# Varying a minibinder against superoxide dismutase

The surface of superoxide dismutase considered here is built mostly from helices, with a few loop residues alongside. It mixes charged side chains with histidines, aromatic rings and leucines.

Target sequence: MLLDRRAMLILTGAAATATVMSGRAFAAAPFEQPRLPYDEDALAPTISARTVRLHYGKHHKGYFEKLNQLVDNTPYAALSLEEVIRKAKNDGDQAIFNNAGQAWNHNFYWQQFKAGPAGPQGALLQAIERDFGGLDGLKDKMVAESEKVFGTGWVWLVRDGEKLAILSLQDAGNPIGERKTPVVGIDVWEHAYYLDYENRRSDHVRATLSDRVNWQFASEQFSA

Starting binder, 64 residues: LRGMTRREREQEIMRIFKEVVIDLYEDDKIDDDEDAELFKLLQNEKIKEAIERLERVFERAARR

Computed backbone of the complex, before any changes:
Amino acid sequence: MLLDRRAMLILTGAAATATVMSGRAFAAAPFEQPRLPYDEDALAPTISARTVRLHYGKHHKGYFEKLNQLVDNTPYAALSLEEVIRKAKNDGDQAIFNNAGQAWNHNFYWQQFKAGPAGPQGALLQAIERDFGGLDGLKDKMVAESEKVFGTGWVWLVRDGEKLAILSLQDAGNPIGERKTPVVGIDVWEHAYYLDYENRRSDHVRATLSDRVNWQFASEQFSA
Amino acid sequence: LRGMTRREREQEIMRIFKEVVIDLYEDDKIDDDEDAELFKLLQNEKIKEAIERLERVFERAARR
Repeated sequence: MLLDRRAMLILTGAAATATVMSGRAFAAAPFEQPRLPYDEDALAPTISARTVRLHYGKHHKGYFEKLNQLVDNTPYAALSLEEVIRKAKNDGDQAIFNNAGQAWNHNFYWQQFKAGPAGPQGALLQAIERDFGGLDGLKDKMVAESEKVFGTGWVWLVRDGEKLAILSLQDAGNPIGERKTPVVGIDVWEHAYYLDYENRRSDHVRATLSDRVNWQFASEQFSA
Repeated sequence: LRGMTRREREQEIMRIFKEVVIDLYEDDKIDDDEDAELFKLLQNEKIKEAIERLERVFERAARR
């Protein structure tokens, strides 16, 4: 009881402290954050407008800003984002890999949403039926694999050759670094879901797969 | 909080701190690395360490 009130007072005081970030000039920006493809509230209630505003407007933006800072005056600045991810992984440059990976992951994340009217169809549906017993089986497996991510990371549906696979990857891990074809990616960093779901990661993953994934986009990715 | 077990109180405290971490990040008081580290501490129930980190964030902001 007293700890809760004292913690609230301390935290309220900390939150009220204004820090004026200087408007420092940034280095040239070889990598640009894409525009959000829809309004911030387009994914509500599954992903709230406040979550999108923070997730796109601060987290995603921050990865691009940091990436541009890290690659300045390096050979990475002349590469595509996917080439940066692969090269940084091969070079063991964790800072560049993390920021390029998260920049790419969130590019994909926002593009895959705003559901169409239909679930998976065609070759993707056939692969889901073959490999997971149907869409509900895929959702169940995606949820289960997401719980294997300790702390921060992603759960990915990928095409690996002719098969679908699910990857549970730490931090900035992605299909590009794994040399697999992305089909669906669900962010399970707490910044992706905590405002809407608190500690209920499984509810976030299932609701997103059920209500917001654009399976026509996923089918296009599968055929790429 | 009245009638809650010790465990329930600890969980509620962690939820409150996570909300504060989100607010601090929204207000540019912490960066991505600090945000991720604080959430990992709270997820692992290292509340004392999380508070110590938050106190340092507050002291840093106050010195400006």

Each step made one or more changes to the parent, meaning the best design up to that point. All structures and all shifts in binding were computed, and none was measured.

## Step 1: Q43R

The starting binder had no reliable placement on the target, so the contacts of Q43, in its helix 2, were unknown. Q43R scored below the parent. The variant could not be placed with confidence either, leaving no contacts to explain the result.

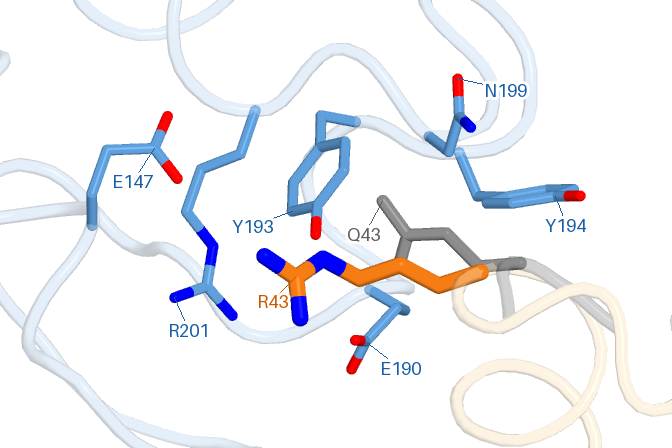
Q43R near target E190, Y193 and Y194, with the old binder overlaid on the new pose, the old side chain gray, the new one orange and target residues blue. The close-ups each come from a single predicted structure, whose polar contacts are dashed; a bond that most other predictions lack is treated as absent in the text.

## Step 2: L1M, K18M, V20T and Y25T

L1M altered the binder's opening loop, while K18M, V20T and Y25T altered helix 1. None of the old residues had known partners. The set scored about level with the parent, its placement remained uncertain, and it was not kept.

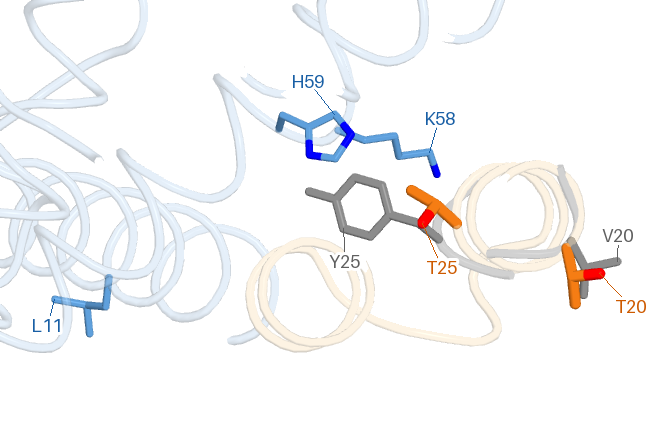
Y25T and V20T with target L11, K58 and H59.

## Step 3: Q43M

Q43M replaced the helix 2 amide with a flexible, nonpolar side chain. This was computed to be unfavorable, and with neither design reliably positioned, the cause was unclear.

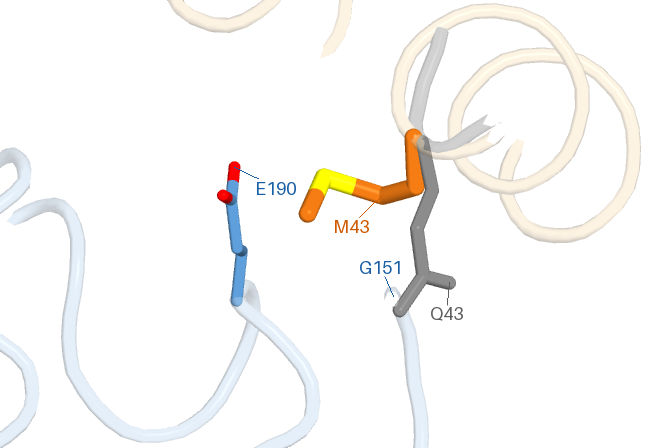
Q43M with target G151 and E190, the old binder overlaid on the new pose.

## Step 4: L24F

In binder helix 1, L24F put an aromatic ring in place of a leucine with no assigned contacts. The variant scored below the parent and still lacked a settled binding mode.

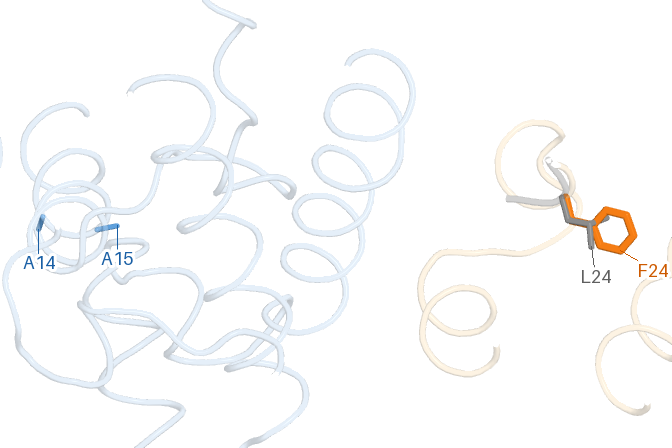
L24F with target A14 and A15.

## Step 5: R15W, E26D, D32R and F39I

R15W and E26D in helix 1 came with D32R and F39I in helix 2, altering charge and shape at positions whose partners were unknown. Together they were computed to be unfavorable. No dependable pose emerged, and no single change could be blamed.

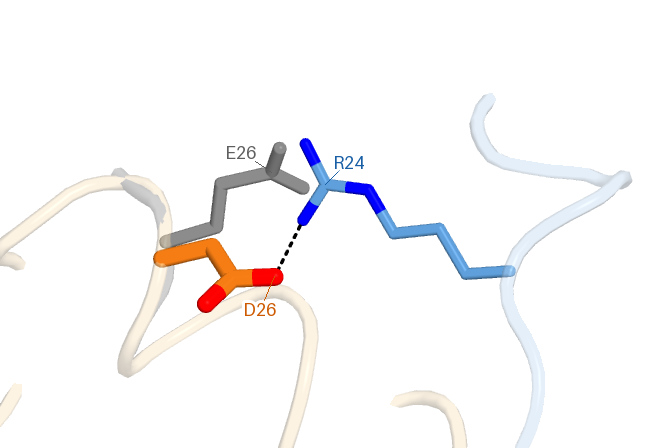
E26D with target R24, the old binder overlaid on the new pose.

## Step 6: A62N

A62N made a small helix 3 residue larger and polar. It scored below the parent. Placement stayed unresolved, though asparagine's weaker preference for helices may have contributed.

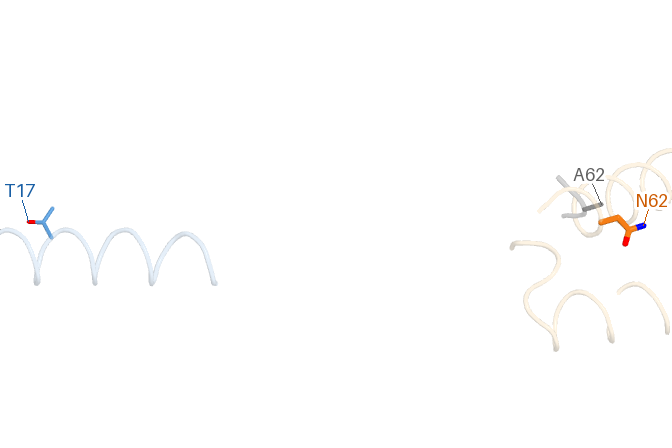
A62N with target T17.

## Step 7: E26W

E26W traded a helix 1 acid, its contacts undetermined, for a bulky indole. The trade was computed to be unfavorable, with no trustworthy interface to show why. The starting design remained the parent.

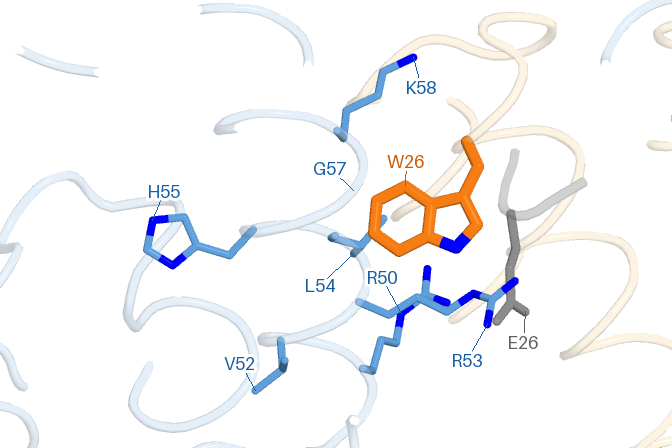
E26W with target R50, R53, L54 and K58.

## Step 8: Y25T

Y25T, now alone, shrank a helix 1 tyrosine that had no known partners. The variant scored far above the parent and replaced it.

The binder now had a confident placement, with T25 resting against target K58. A compact side chain probably let the helix settle where a large ring could not. The same change had brought no gain in step 2, suggesting that its companions there masked the benefit.

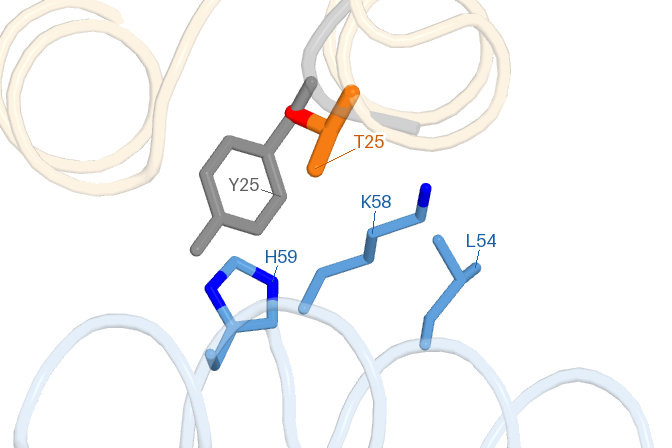
Y25T with target L54, K58 and H59.

## Step 9: D35E

Binder D35, in helix 2, lay against target H59. D35E kept the charge and added a methylene group. This was computed to be highly unfavorable, and the binder lost its defined placement. The longer acid may have fitted poorly beside the histidine in this particular parent.

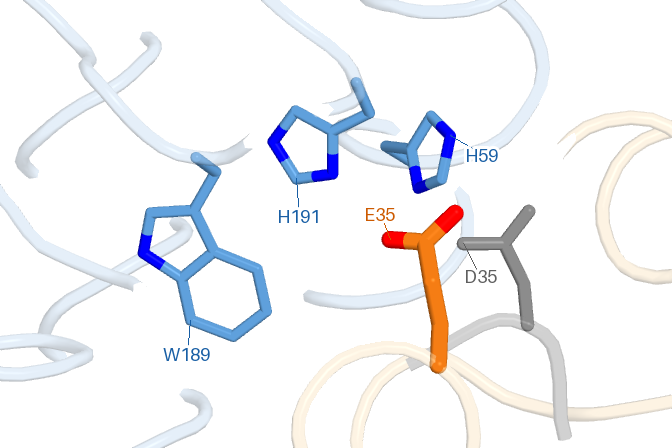
D35E with target H59, W189 and H191.

## Step 10: D32N

D32N neutralized a helix 2 aspartate that hydrogen-bonded to target H59. It scored above the parent and was carried forward.

N32 hydrogen-bonded to both the side chain and backbone of target H59, and packed against that histidine and target Y63. An amide can donate hydrogen bonds as well as accept them, which likely suited this spot. Elsewhere, binder T25 gained contact with target L54, while binder D33 lost its salt bridge to target K66.

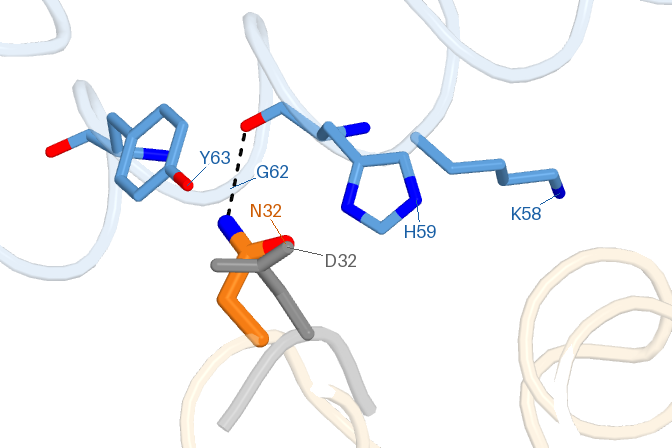
D32N with target K58, H59, G62 and Y63.

## Step 11: G3R, T25S, D35E and Q43R

This step combined G3R, T25S, D35E and Q43R. In the parent, loop residue G3 had no lasting target contact, T25 touched target L54 and K58, and D35 touched target H59. Binder Q43 lay against target G151 and E190, hydrogen-bonding to the latter. The combination scored about the same as the parent and was set aside.

The binder shifted. Its R3 found no steady partner, and S25 only grazed the target. Binder E35 touched target H59, W189 and H191, with a hydrogen bond to H191, while R43 met target F150 and G151 and formed a salt bridge with target D171. These gains may have offset looser packing at position 25. Evidently E35 could be accommodated in this setting.

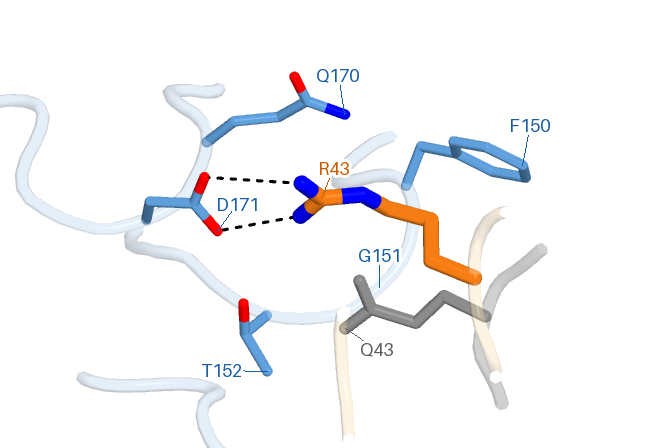
Q43R with target F150, G151 and D171, the old binder overlaid on the new pose.

## Step 12: Q43R

Q43R alone replaced the glutamine that touched target G151 and hydrogen-bonded to target E190. It was computed to be roughly neutral, so the parent stayed.

In a shifted pose, R43 kept the contact with target G151 and formed a salt bridge with target E190, but binder K18 lost its own bridge to that acid. One ion pair seems simply to have replaced another.

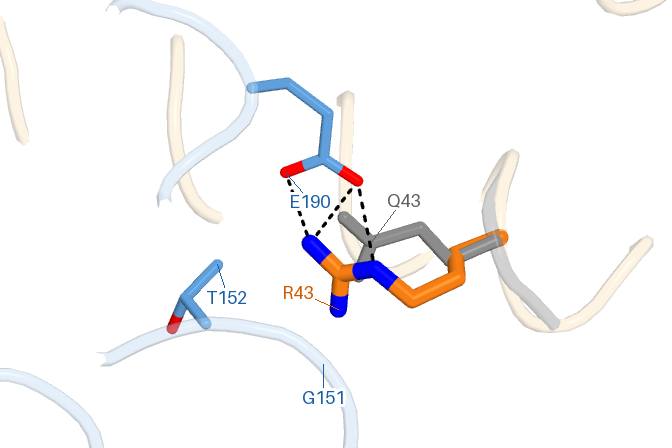
Q43R with target G151, T152 and E190.

## Step 13: K18E

Binder K18, in helix 1, packed against target E190 and Y194 and paired with the charge of E190. K18E reversed the lysine's charge. The variant scored far below the parent.

E18 still touched target Y194 and hydrogen-bonded to it, but the salt bridge was gone. Step 12 had lost that bridge harmlessly when arginine took over, so the likelier problem was bringing an acid near target E190 while leaving it without a positive partner.

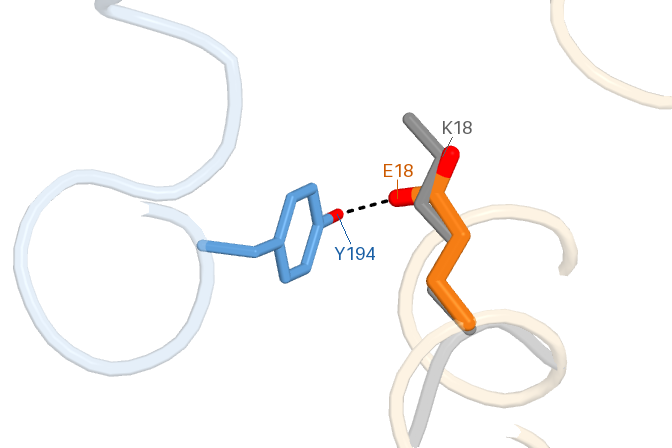
K18E with target Y194, the old binder overlaid on the new pose.

## Step 14: I22Y

I22Y enlarged a helix 1 residue that sat on target Y194 and L195. The change was computed to be unfavorable.

Y22 kept those partners, reached target L54 and H191, and hydrogen-bonded to the target backbone at E190 and H191. However, binder T25 lost contact with target L54. The ring may have crowded its neighbor or buried its hydroxyl at a cost, a reminder that added contacts need not improve a design.

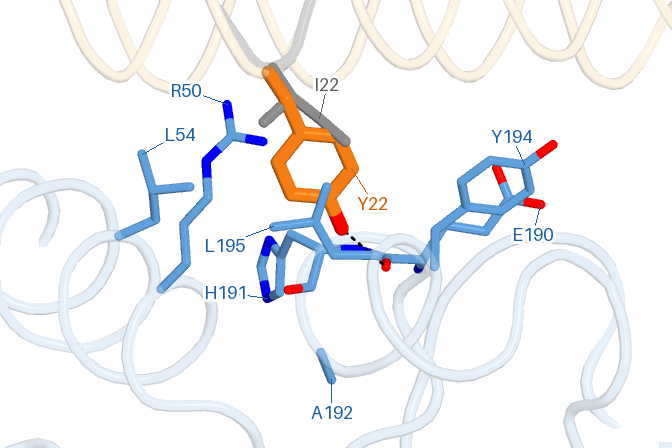
I22Y with target L54, E190, H191, Y194 and L195, the old binder overlaid on the new pose.

## Step 15: F17L, E19Y, T25V and Q43R

F17L, E19Y and T25V in helix 1 were joined by Q43R. Binder F17 had no steady target partner, and E19 sat near the like charge of target E198. T25 touched target L54 and K58, and Q43 touched target G151 and E190. Scoring above the parent, this variant took its place.

L17 likewise made no lasting contact. Y19 packed against target Y194, L195 and E198 and hydrogen-bonded to that glutamate, while V25 added target H59 to its contacts. R43 again took over the bridge to target E190 from binder K18, and binder R15 lost contact with target Y194. Relief of repulsion at position 19 and better nonpolar packing plausibly helped. Q43R alone had been neutral, and the other changes were never isolated, so the credit belonged to the set.

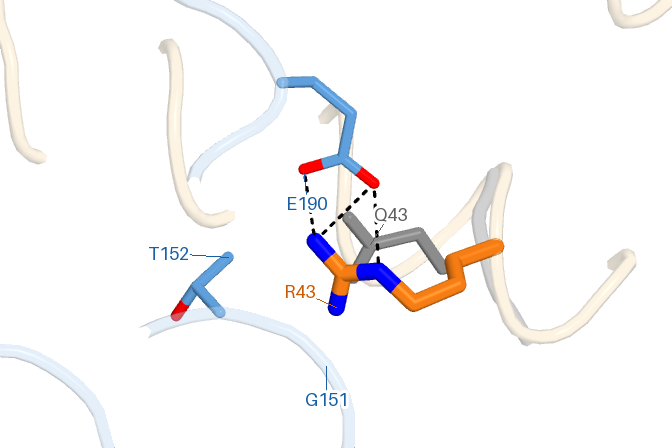
Q43R with target G151, T152 and E190.

## Step 16: F39W

Binder F39, in helix 2, rested on target E190, and F39W enlarged its ring system. The variant scored on a par with the parent and was not kept. W39 touched target Y194 as well as E190, but binder A36 lost contact with target W189, so gain and loss may have cancelled.

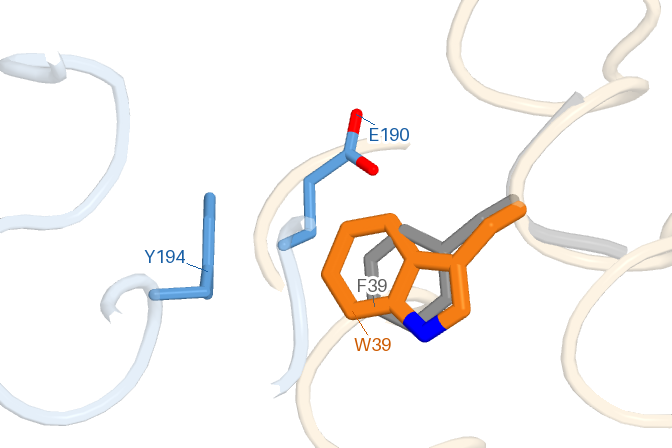
F39W with target E190 and Y194.

## The resulting design

The best design came from step 15 and scored far above the start, with a confidently predicted interface. Relative to the start, it carried F17L, E19Y, Y25V, D32N and Q43R.

Final sequence: LRGMTRREREQEIMRILKYVVIDLVEDDKIDNDEDAELFKLLRNEKIKEAIERLERVFERAARR

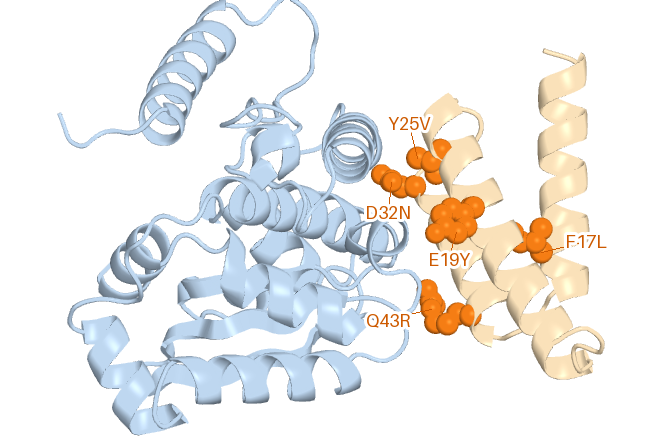
The final complex, with the target pale blue, the binder pale orange and side chains that differ from the start as orange spheres.

## What this target wants from a binder

On binder helix 1, the predictions favored a compact, branched threonine or valine at position 25, against target L54 and K58. Isoleucine at 22 and, as part of a combination, tyrosine at 19 covered target Y194 and L195. Complementary charges surrounded this patch: binder R15 paired with target E198, binder D23 and E26 with target R50, and loop residue D28 with target K58.

On helix 2, they favored a neutral amide at 32 beside target H59, with aspartate the safer choice at 35. Either phenylalanine or tryptophan served at 39. Target E190 appeared to want a positive partner, supplied by binder K18 or R43.

The predictions argued against tyrosine at binder positions 22 and 25 and an acid at 18. D35E and Q43R fared differently in different backgrounds, so such changes are best reassessed in each new parent.